The target is the B5 domain of the phenylalanine--tRNA ligase beta subunit from Anaeromyxobacter dehalogenans.

Target sequence: VASPEVRMRWDRPAQVLGMPVSREDARRILLSLGFEERASDGDAVSFGVPSWRVDVSIEEDLVEEIVRTLGYDAIPE

Starting nanobody (VHH), numbered sequentially along the chain: EVQLLESGGGEVQPGGSLRLSCAASGFTFSDYVMSWYRQAPGKQREWVSTIMPGGATFYAESVKGRFTISRDNAKNTLYLQMSSLRAEDTAVYYCAKLRYRLSELRLALGGFNYWGQGTLVTVKP

The predicted pose of the binder on its target:
């Protein structure tokens, strides 16, 4: 069974947050969550979706994962 | 109704310090990403700093090490502590609120929806 892919424009996380989000940070976060980097065409990238993430199917879902990680990982419990 | 009111601007000598405040009302302050922007005469508005609901902070390279963003959720107030001020920091500073709560970002395709009126900071030559 082919794993699904979701295409994300590299500038979308920054557009949503109103602040810069580097490609390096976005990539690192998604890889750490189990996504697999696939094809890139300069402005956008496709990520393979882990089989257990049935809730991720569109660009906005990837952006949400990046933003949530940025927003919550900075505060120790 | 969302309201953002900046204060604390004024004139300062180079190397001086100011603390800006933004009093917020009309929304659950603690749930939202908050930011500072600035606009110098004849220039485009530029991002200065952002603080996340979780407390993470981010800074433009030009202000890193000199400015500190913070928030007081009990007082619904956003702060920007500015130090080592330079002439190039002269600008109107704006408080900004992200349109949606962090947990509702699926619908957020733009930046911030709400801006205050701004507070002027002048660093003398």
């Amino acid at each position: 069974v082919a794993s699904p892919e979701v295409r994300m424009r590299w500038d979308r996380p920054a557009q949503v947050l109103g602040m810069p989000v580097s490609r390096e940070d976005a990539r690192r976060i998604l890889l750490s969550l189990g996504f697999e980097e696939r094809a890139s065409d300069g402005d956008a990238v496709s990520f393979g979706v882990p089989s257990w993430r049935v809730d991720v199917s569109i660009e906005e879902d990837l952006v949400e994962e990046i933003v949530r990680t940025l927003g919550y990982d900075a505060i120790p419990e | 109704e969302v309201q953002l009111l900046e204060s604390g601007g004024g004139e300062v000598q180079p190397g001086g310090s100011l603390r800006l405040s933004c009093a917020a009302s009309g929304f659950t302050f603690s749930d939202y990403v908050m930011s500072w922007y600035r606009q110098a005469p004849g220039k485009q508005r530029e991002w200065v700093s952002t603080i996340m609901p979780g407390g993470a902070t981010f800074y433009a390279e030009s202000v890193k090490g000199r400015f500190t963003i913070s928030r007081d959720n009990a007082k619904n107030t956003l702060y920007l502590q500015m130090s080592s001020l330079r002439a190039e920091d002269t600008a109107v500073y704006y408080c900004a609120k992200l349109r949606y709560r962090l947990s509702e970002l699926r619908l957020a395709l733009g930046g911030f929806n709400y801006w205050g009126q701004g507070t002027l900071v002048t660093v003398k030559p």

All structures and binding effects here are predicted by computation rather than measured.

## Mutant 1

Q: The binder's Met52, in CDR2, rests against target Leu17, Leu70 and Gly71, while Leu109, in CDR3, grazes target Arg12 and Glu60. What do Met52Trp and Leu109Ser do?

A: The mutant scores below its parent, the starting design, and is dropped. It has no reliable pose. Tryptophan may be too bulky for methionine's place, though either mutation could be responsible.

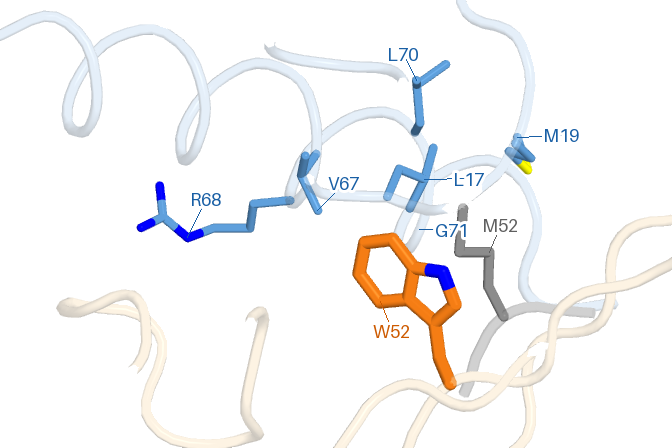
Met52Trp near target Leu17, Leu70 and Gly71, with the old side chain gray, the new one orange and target residues blue. Here and below, any dashes link polar atoms that lie close in one sampled model; the discussion ignores those that don't recur across predictions.

## Mutant 2

Q: Thr50, also in CDR2, touches target Met19. What if Thr50Arg is paired with Met52Phe?

A: Predicted affinity is lower, so the parent stays. The placement is uncertain, but a long charged side chain or a rigid ring may fit this nonpolar patch poorly.

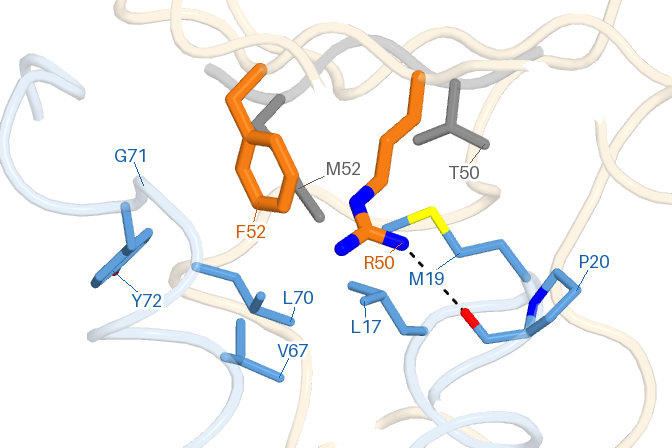
Thr50Arg and Met52Phe beside target Leu17, Met19 and Leu70.

## Mutant 3

Q: Like Leu109, the binder's Ala108 only brushes target Arg12. How do Ala108Ser and Leu109Arg fare?

A: They score level with the parent and are not kept. The binder shifts, Ser108 makes no lasting contact, and its Arg109 and Arg99 lie near target Arg12, with no evident net penalty from the like charges.

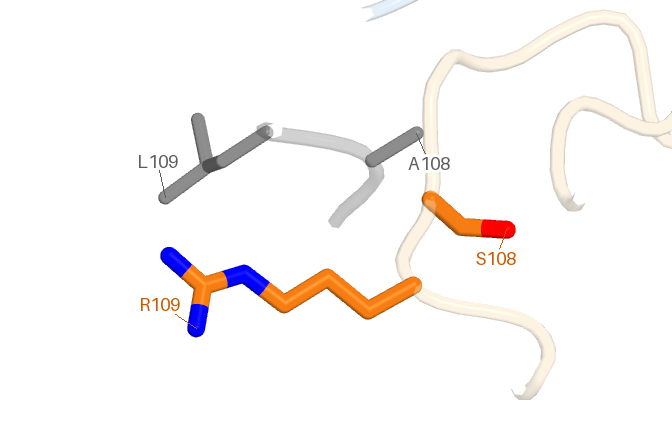
Ala108Ser and Leu109Arg, with the parent laid onto the new pose.

## Mutant 4

Q: Phe58 in CDR2 lies against target Met19 and Leu70. What follows from Phe58Trp?

A: Predicted affinity hardly moves, and phenylalanine stays. A larger aromatic ring seems tolerated, although the pose is too uncertain to assign contacts.

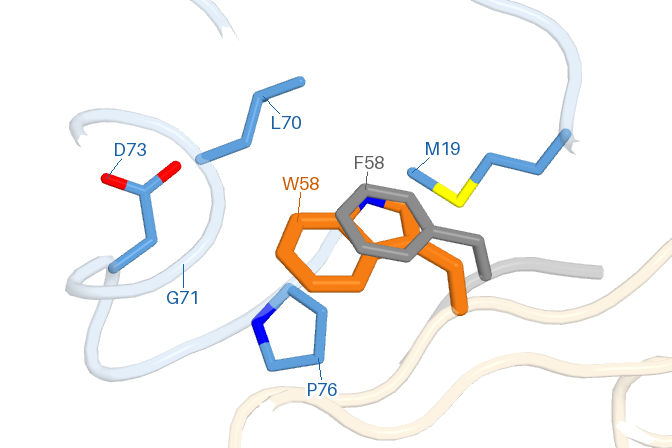
Phe58Trp near target Met19, Leu70 and Pro76.

## Mutant 5

Q: In CDR3, Leu98 lightly touches target Val16, as Ala108 does target Arg12. What about Leu98Tyr with Ala108Ile?

A: The pair is predicted to weaken binding and is discarded. Both mutations add bulk, so crowding is possible, but there is no dependable structure to show it.

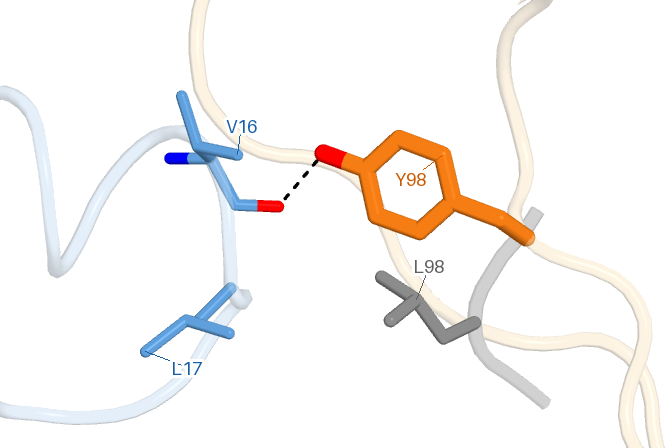
Leu98Tyr beside target Val16 and Leu17.

## Mutant 6

Q: Near the well-packed Met52, binder Gly54 skims target Gly71 and Ile75; binder Pro53 and Gly110 make no stable contact. What happens with Met52Gln, Pro53Val, Gly54Lys and Gly110Asn together?

A: This mutant scores below the parent, which stands. No clear pose emerges. Losing nonpolar packing or reshaping the Pro-Gly segment of CDR2 could be the cause, but the mutations cannot be separated.

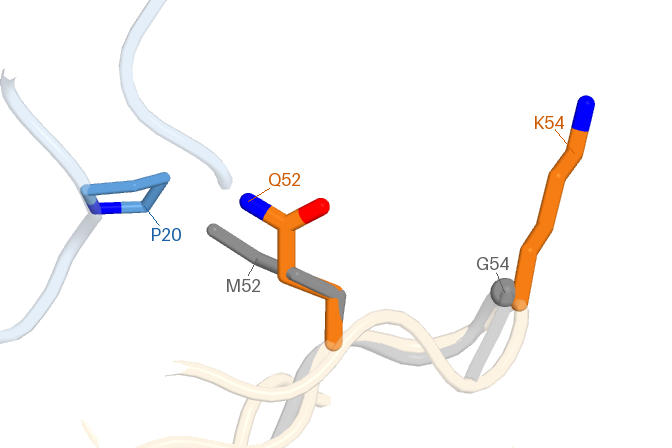
Met52Gln and Gly54Lys near target Pro20, with the parent laid onto the new pose.

## Mutant 7

Q: Return to the binder's Phe58, on target Met19 and Leu70. How does Phe58Thr compare?

A: Predicted affinity is lower, and Phe58 is retained. The mutant cannot be placed with confidence. Since tryptophan is tolerated and threonine is not, this position probably needs a broad nonpolar surface.

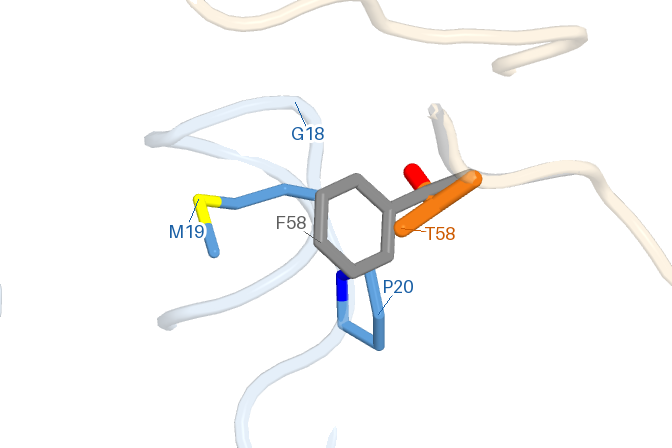
Phe58Thr near target Gly18, Met19 and Pro20, with the parent laid onto the new pose.

## Mutant 8

Q: Gly110 in CDR3 has no regular partner on the target. Does Gly110Thr matter?

A: It scores about the same as the parent and is left behind. Its pose is unresolved, but glycine appears dispensable here.

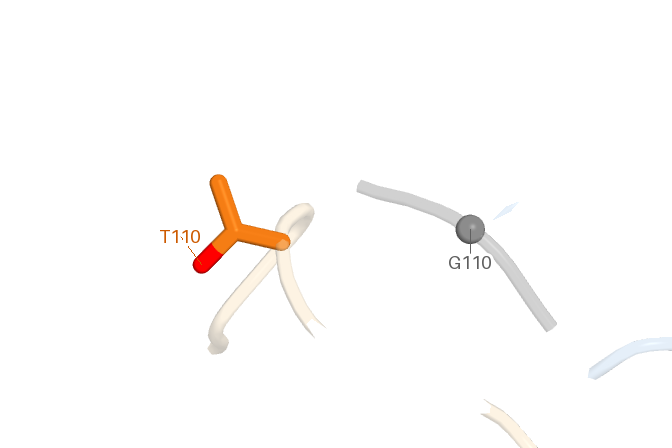
Gly110Thr, with the parent laid onto the new pose.

## Mutant 9

Q: And what of Gly110Pro, at that same noncontacting position?

A: It is predicted to strengthen binding and becomes the parent. Pro110 makes no steady contact itself, yet binder Leu105 now meets target Val16, and binder Arg106 meets target Ile58. Proline restricts the backbone far more than threonine does, so it may hold CDR3 in a useful shape.

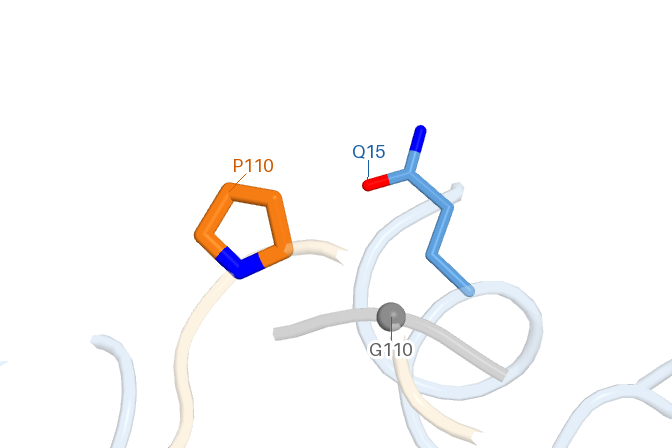
Gly110Pro near target Gln15.

## Mutant 10

Q: Phe112 in CDR3 has no consistent contact with the target. What does Phe112Tyr do?

A: Predicted affinity is essentially unchanged, so the parent remains. Tyr112 hydrogen-bonds to the backbone of target Leu17 and lies against Leu17 and Gly18. Other contacts appear too, but the packing gained with Pro110 disappears, perhaps cancelling the benefit.

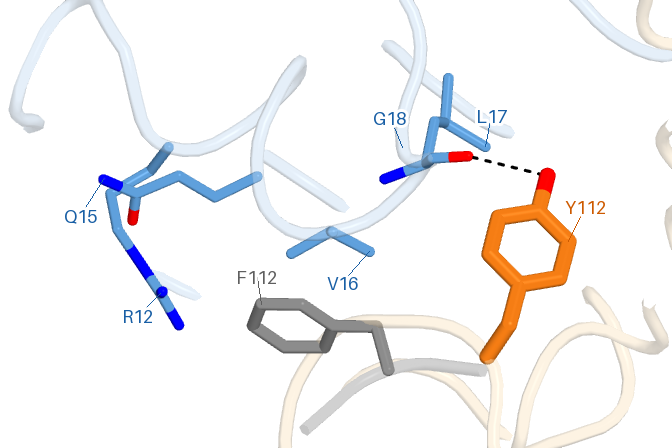
Phe112Tyr beside target Val16, Leu17 and Gly18.

## Mutant 11

Q: In this parent, Leu98 contacts target Leu17, and Leu105 contacts target Val16, Glu64 and Val67. What comes of Leu98Phe with Leu105Val?

A: The mutant roughly ties with the parent and is not adopted. In a shifted pose, Phe98 reaches both Val16 and Leu17, while the shorter Val105 keeps only Glu64. Gains and losses may balance.

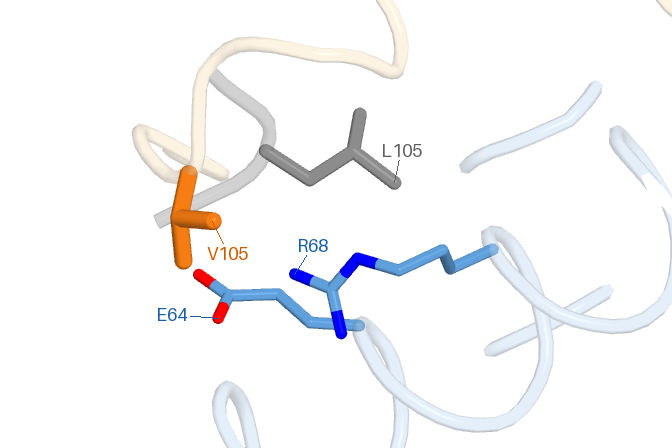
Leu105Val near target Glu64 and Arg68, with the parent laid onto the new pose.

## Mutant 12

Q: Binder Arg106 hydrogen-bonds to target Ser57, leans on Ile58 and forms a salt bridge with Asp61. What if Arg106Lys accompanies Phe112Tyr?

A: There is no clear change in predicted affinity, and neither is kept. Lys106 pairs with target Asp61 and Glu64, suggesting that either positive side chain suits this acidic patch. Tyr112 finds no steady partner this time.

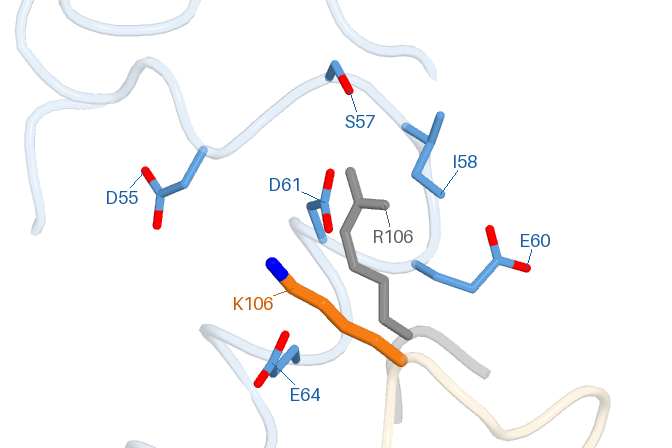
Arg106Lys near target Ser57, Ile58, Asp61 and Glu64.

## Mutant 13

Q: The binder's Asn113, like Phe112, lacks a lasting target contact. How does Phe112Tyr do alongside Asn113Phe?

A: The pair scores above the parent, and both are carried forward. Phe113 covers target Leu17 and Gly18, while Tyr112 hydrogen-bonds to target Arg12 and touches Val16. Binder Gly54 also gains a backbone hydrogen bond with target Gly71. Because Phe112Tyr alone is neutral, the new ring at 113 probably makes the difference, possibly with the tyrosine's help.

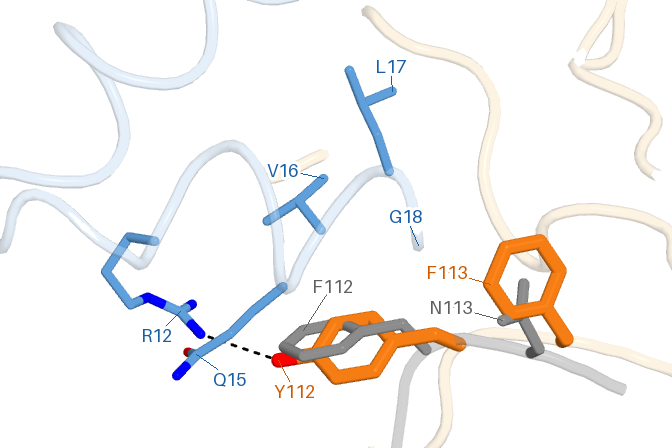
Phe112Tyr and Asn113Phe beside target Arg12, Val16, Leu17 and Gly18.

## Mutant 14

Q: Ala56 in CDR2 just reaches target Leu70, and Gly111 in CDR3 has no firm contact. What do Ala56Arg and Gly111Asp bring?

A: Predicted binding stays about level, and the parent is unchanged. Arg56 only grazes target Leu70, Asp73 and Ile75, and Asp111 remains unengaged, so both charges may face mostly solvent.

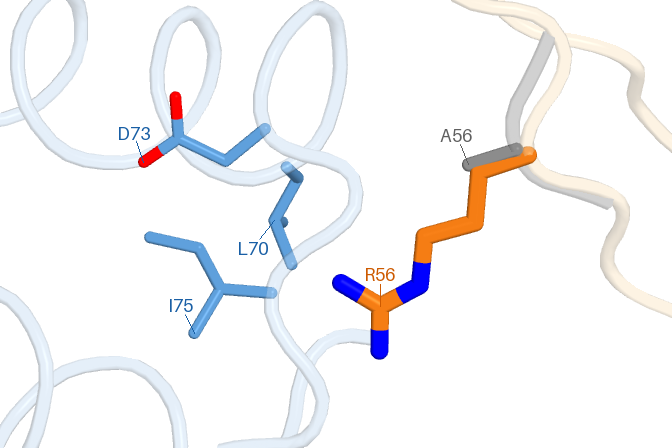
Ala56Arg near target Leu70, Asp73 and Ile75.

## Mutant 15

Q: In CDR1, Phe29 makes no stable target contact and Asp31 brushes target Tyr72. What if Phe29Leu and Asp31Glu join Ala56Arg and Gly111Asp?

A: Predicted affinity is higher, and all four enter the parent. None of the new side chains does more than graze the target. Elsewhere, binder Leu107 settles on target Val16 and Glu60, and the backbone of binder Leu102 hydrogen-bonds to target Arg68, while binder Arg106 loses its salt bridge. The previous mutant implies that the CDR1 changes matter, alone or in combination, but direct contacts do not explain how.

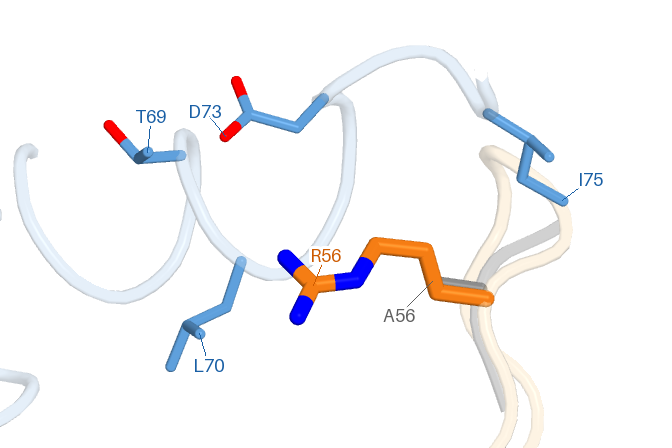
Ala56Arg near target Thr69, Leu70, Asp73 and Ile75.

## Mutant 16

Q: Binder Thr50 sits on target Met19, and binder Phe113 on target Leu17 and Gly18. What is the effect of Thr50Tyr with Phe113Thr?

A: The mutant scores far below the parent and is rejected. It yields no trustworthy pose. Tyrosine may crowd Met19, and threonine may leave Leu17 uncovered; either or both could account for the drop.

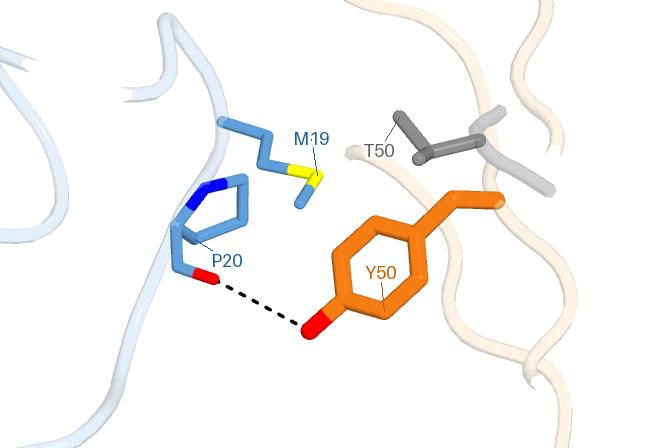
Thr50Tyr beside target Met19 and Pro20.

## Mutant 17

Q: Binder Ala108 now skims target Glu60, and binder Tyr112 hydrogen-bonds to target Arg12. Where do Ala108Leu and Tyr112Phe lead?

A: They are predicted to weaken binding, so the parent holds. Both new side chains make only glancing contact, and binder Leu102 loses target Arg68 and Gly71, although binder Arg56 gains hydrogen bonds. Removing the hydroxyl that binds Arg12 is a plausible cause, but the larger Leu108 may contribute.

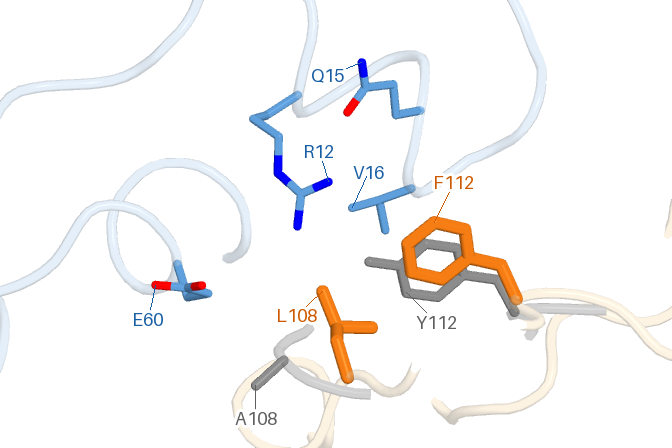
Ala108Leu and Tyr112Phe near target Arg12, Gln15, Val16 and Glu60.

## Mutant 18

Q: Binder Leu107 nestles against target Val16, Glu60 and Val63, with its backbone hydrogen-bonded to Arg12. Binder Phe113 still covers target Leu17 and Gly18. What about Leu107Tyr with Phe113Ala?

A: Predicted affinity is much lower, and the mutant is set aside. Neither new residue keeps a steady contact, and binder Leu102 loses its packing on target Val67. Tyrosine may not fit leucine's niche, and alanine is probably too small to replace a ring.

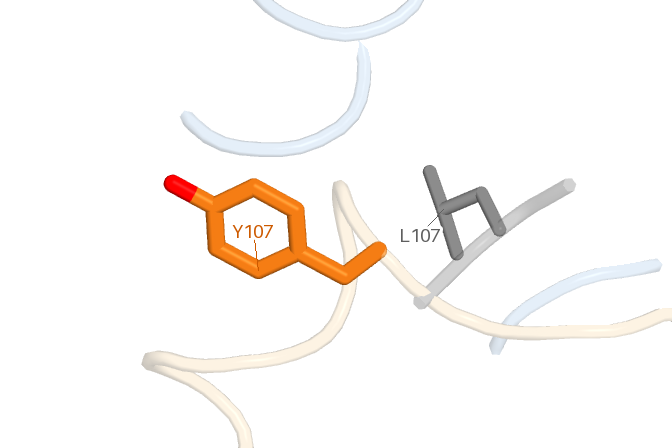
Leu107Tyr, with the parent laid onto the new pose.

## The best design

Mutant 15 is the best overall and scores far above the start, with a moderately confident predicted interface. It carries Phe29Leu, Asp31Glu, Ala56Arg, Gly110Pro, Gly111Asp, Phe112Tyr and Asn113Phe.

Final sequence: EVQLLESGGGEVQPGGSLRLSCAASGFTLSEYVMSWYRQAPGKQREWVSTIMPGGRTFYAESVKGRFTISRDNAKNTLYLQMSSLRAEDTAVYYCAKLRYRLSELRLALPDYFYWGQGTLVTVKP

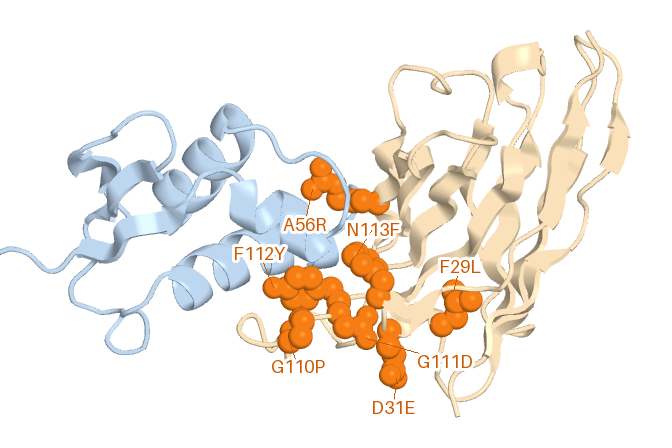
The final complex, with the target pale blue, the binder pale orange and side chains that differ from the start as orange spheres.

## What this target wants

The predictions favor nonpolar coverage of target Val16, Leu17, Met19, Val67 and Leu70. On the binder's framework and CDR2, this comes from Trp47, a small Thr50, a flexible Met52 and an aromatic residue at 58. Binder Tyr37 and Gly54 add hydrogen bonds to the target backbone at Gly18 and Gly71.

In CDR3, they favor leucines at 102, 105 and 107, though valine at 105 is tolerated alongside Phe98. They also favor a phenylalanine at 113 over target Leu17 and Gly18, a tyrosine at 112 reaching target Arg12, and a proline at 110 that probably shapes the loop.

The clearest thing to avoid is a small polar residue at 58. Bulky replacements at 50, 52 or 107, and loss of the ring at 113, also accompany lower predicted affinity, although each appears only in combination with other mutations.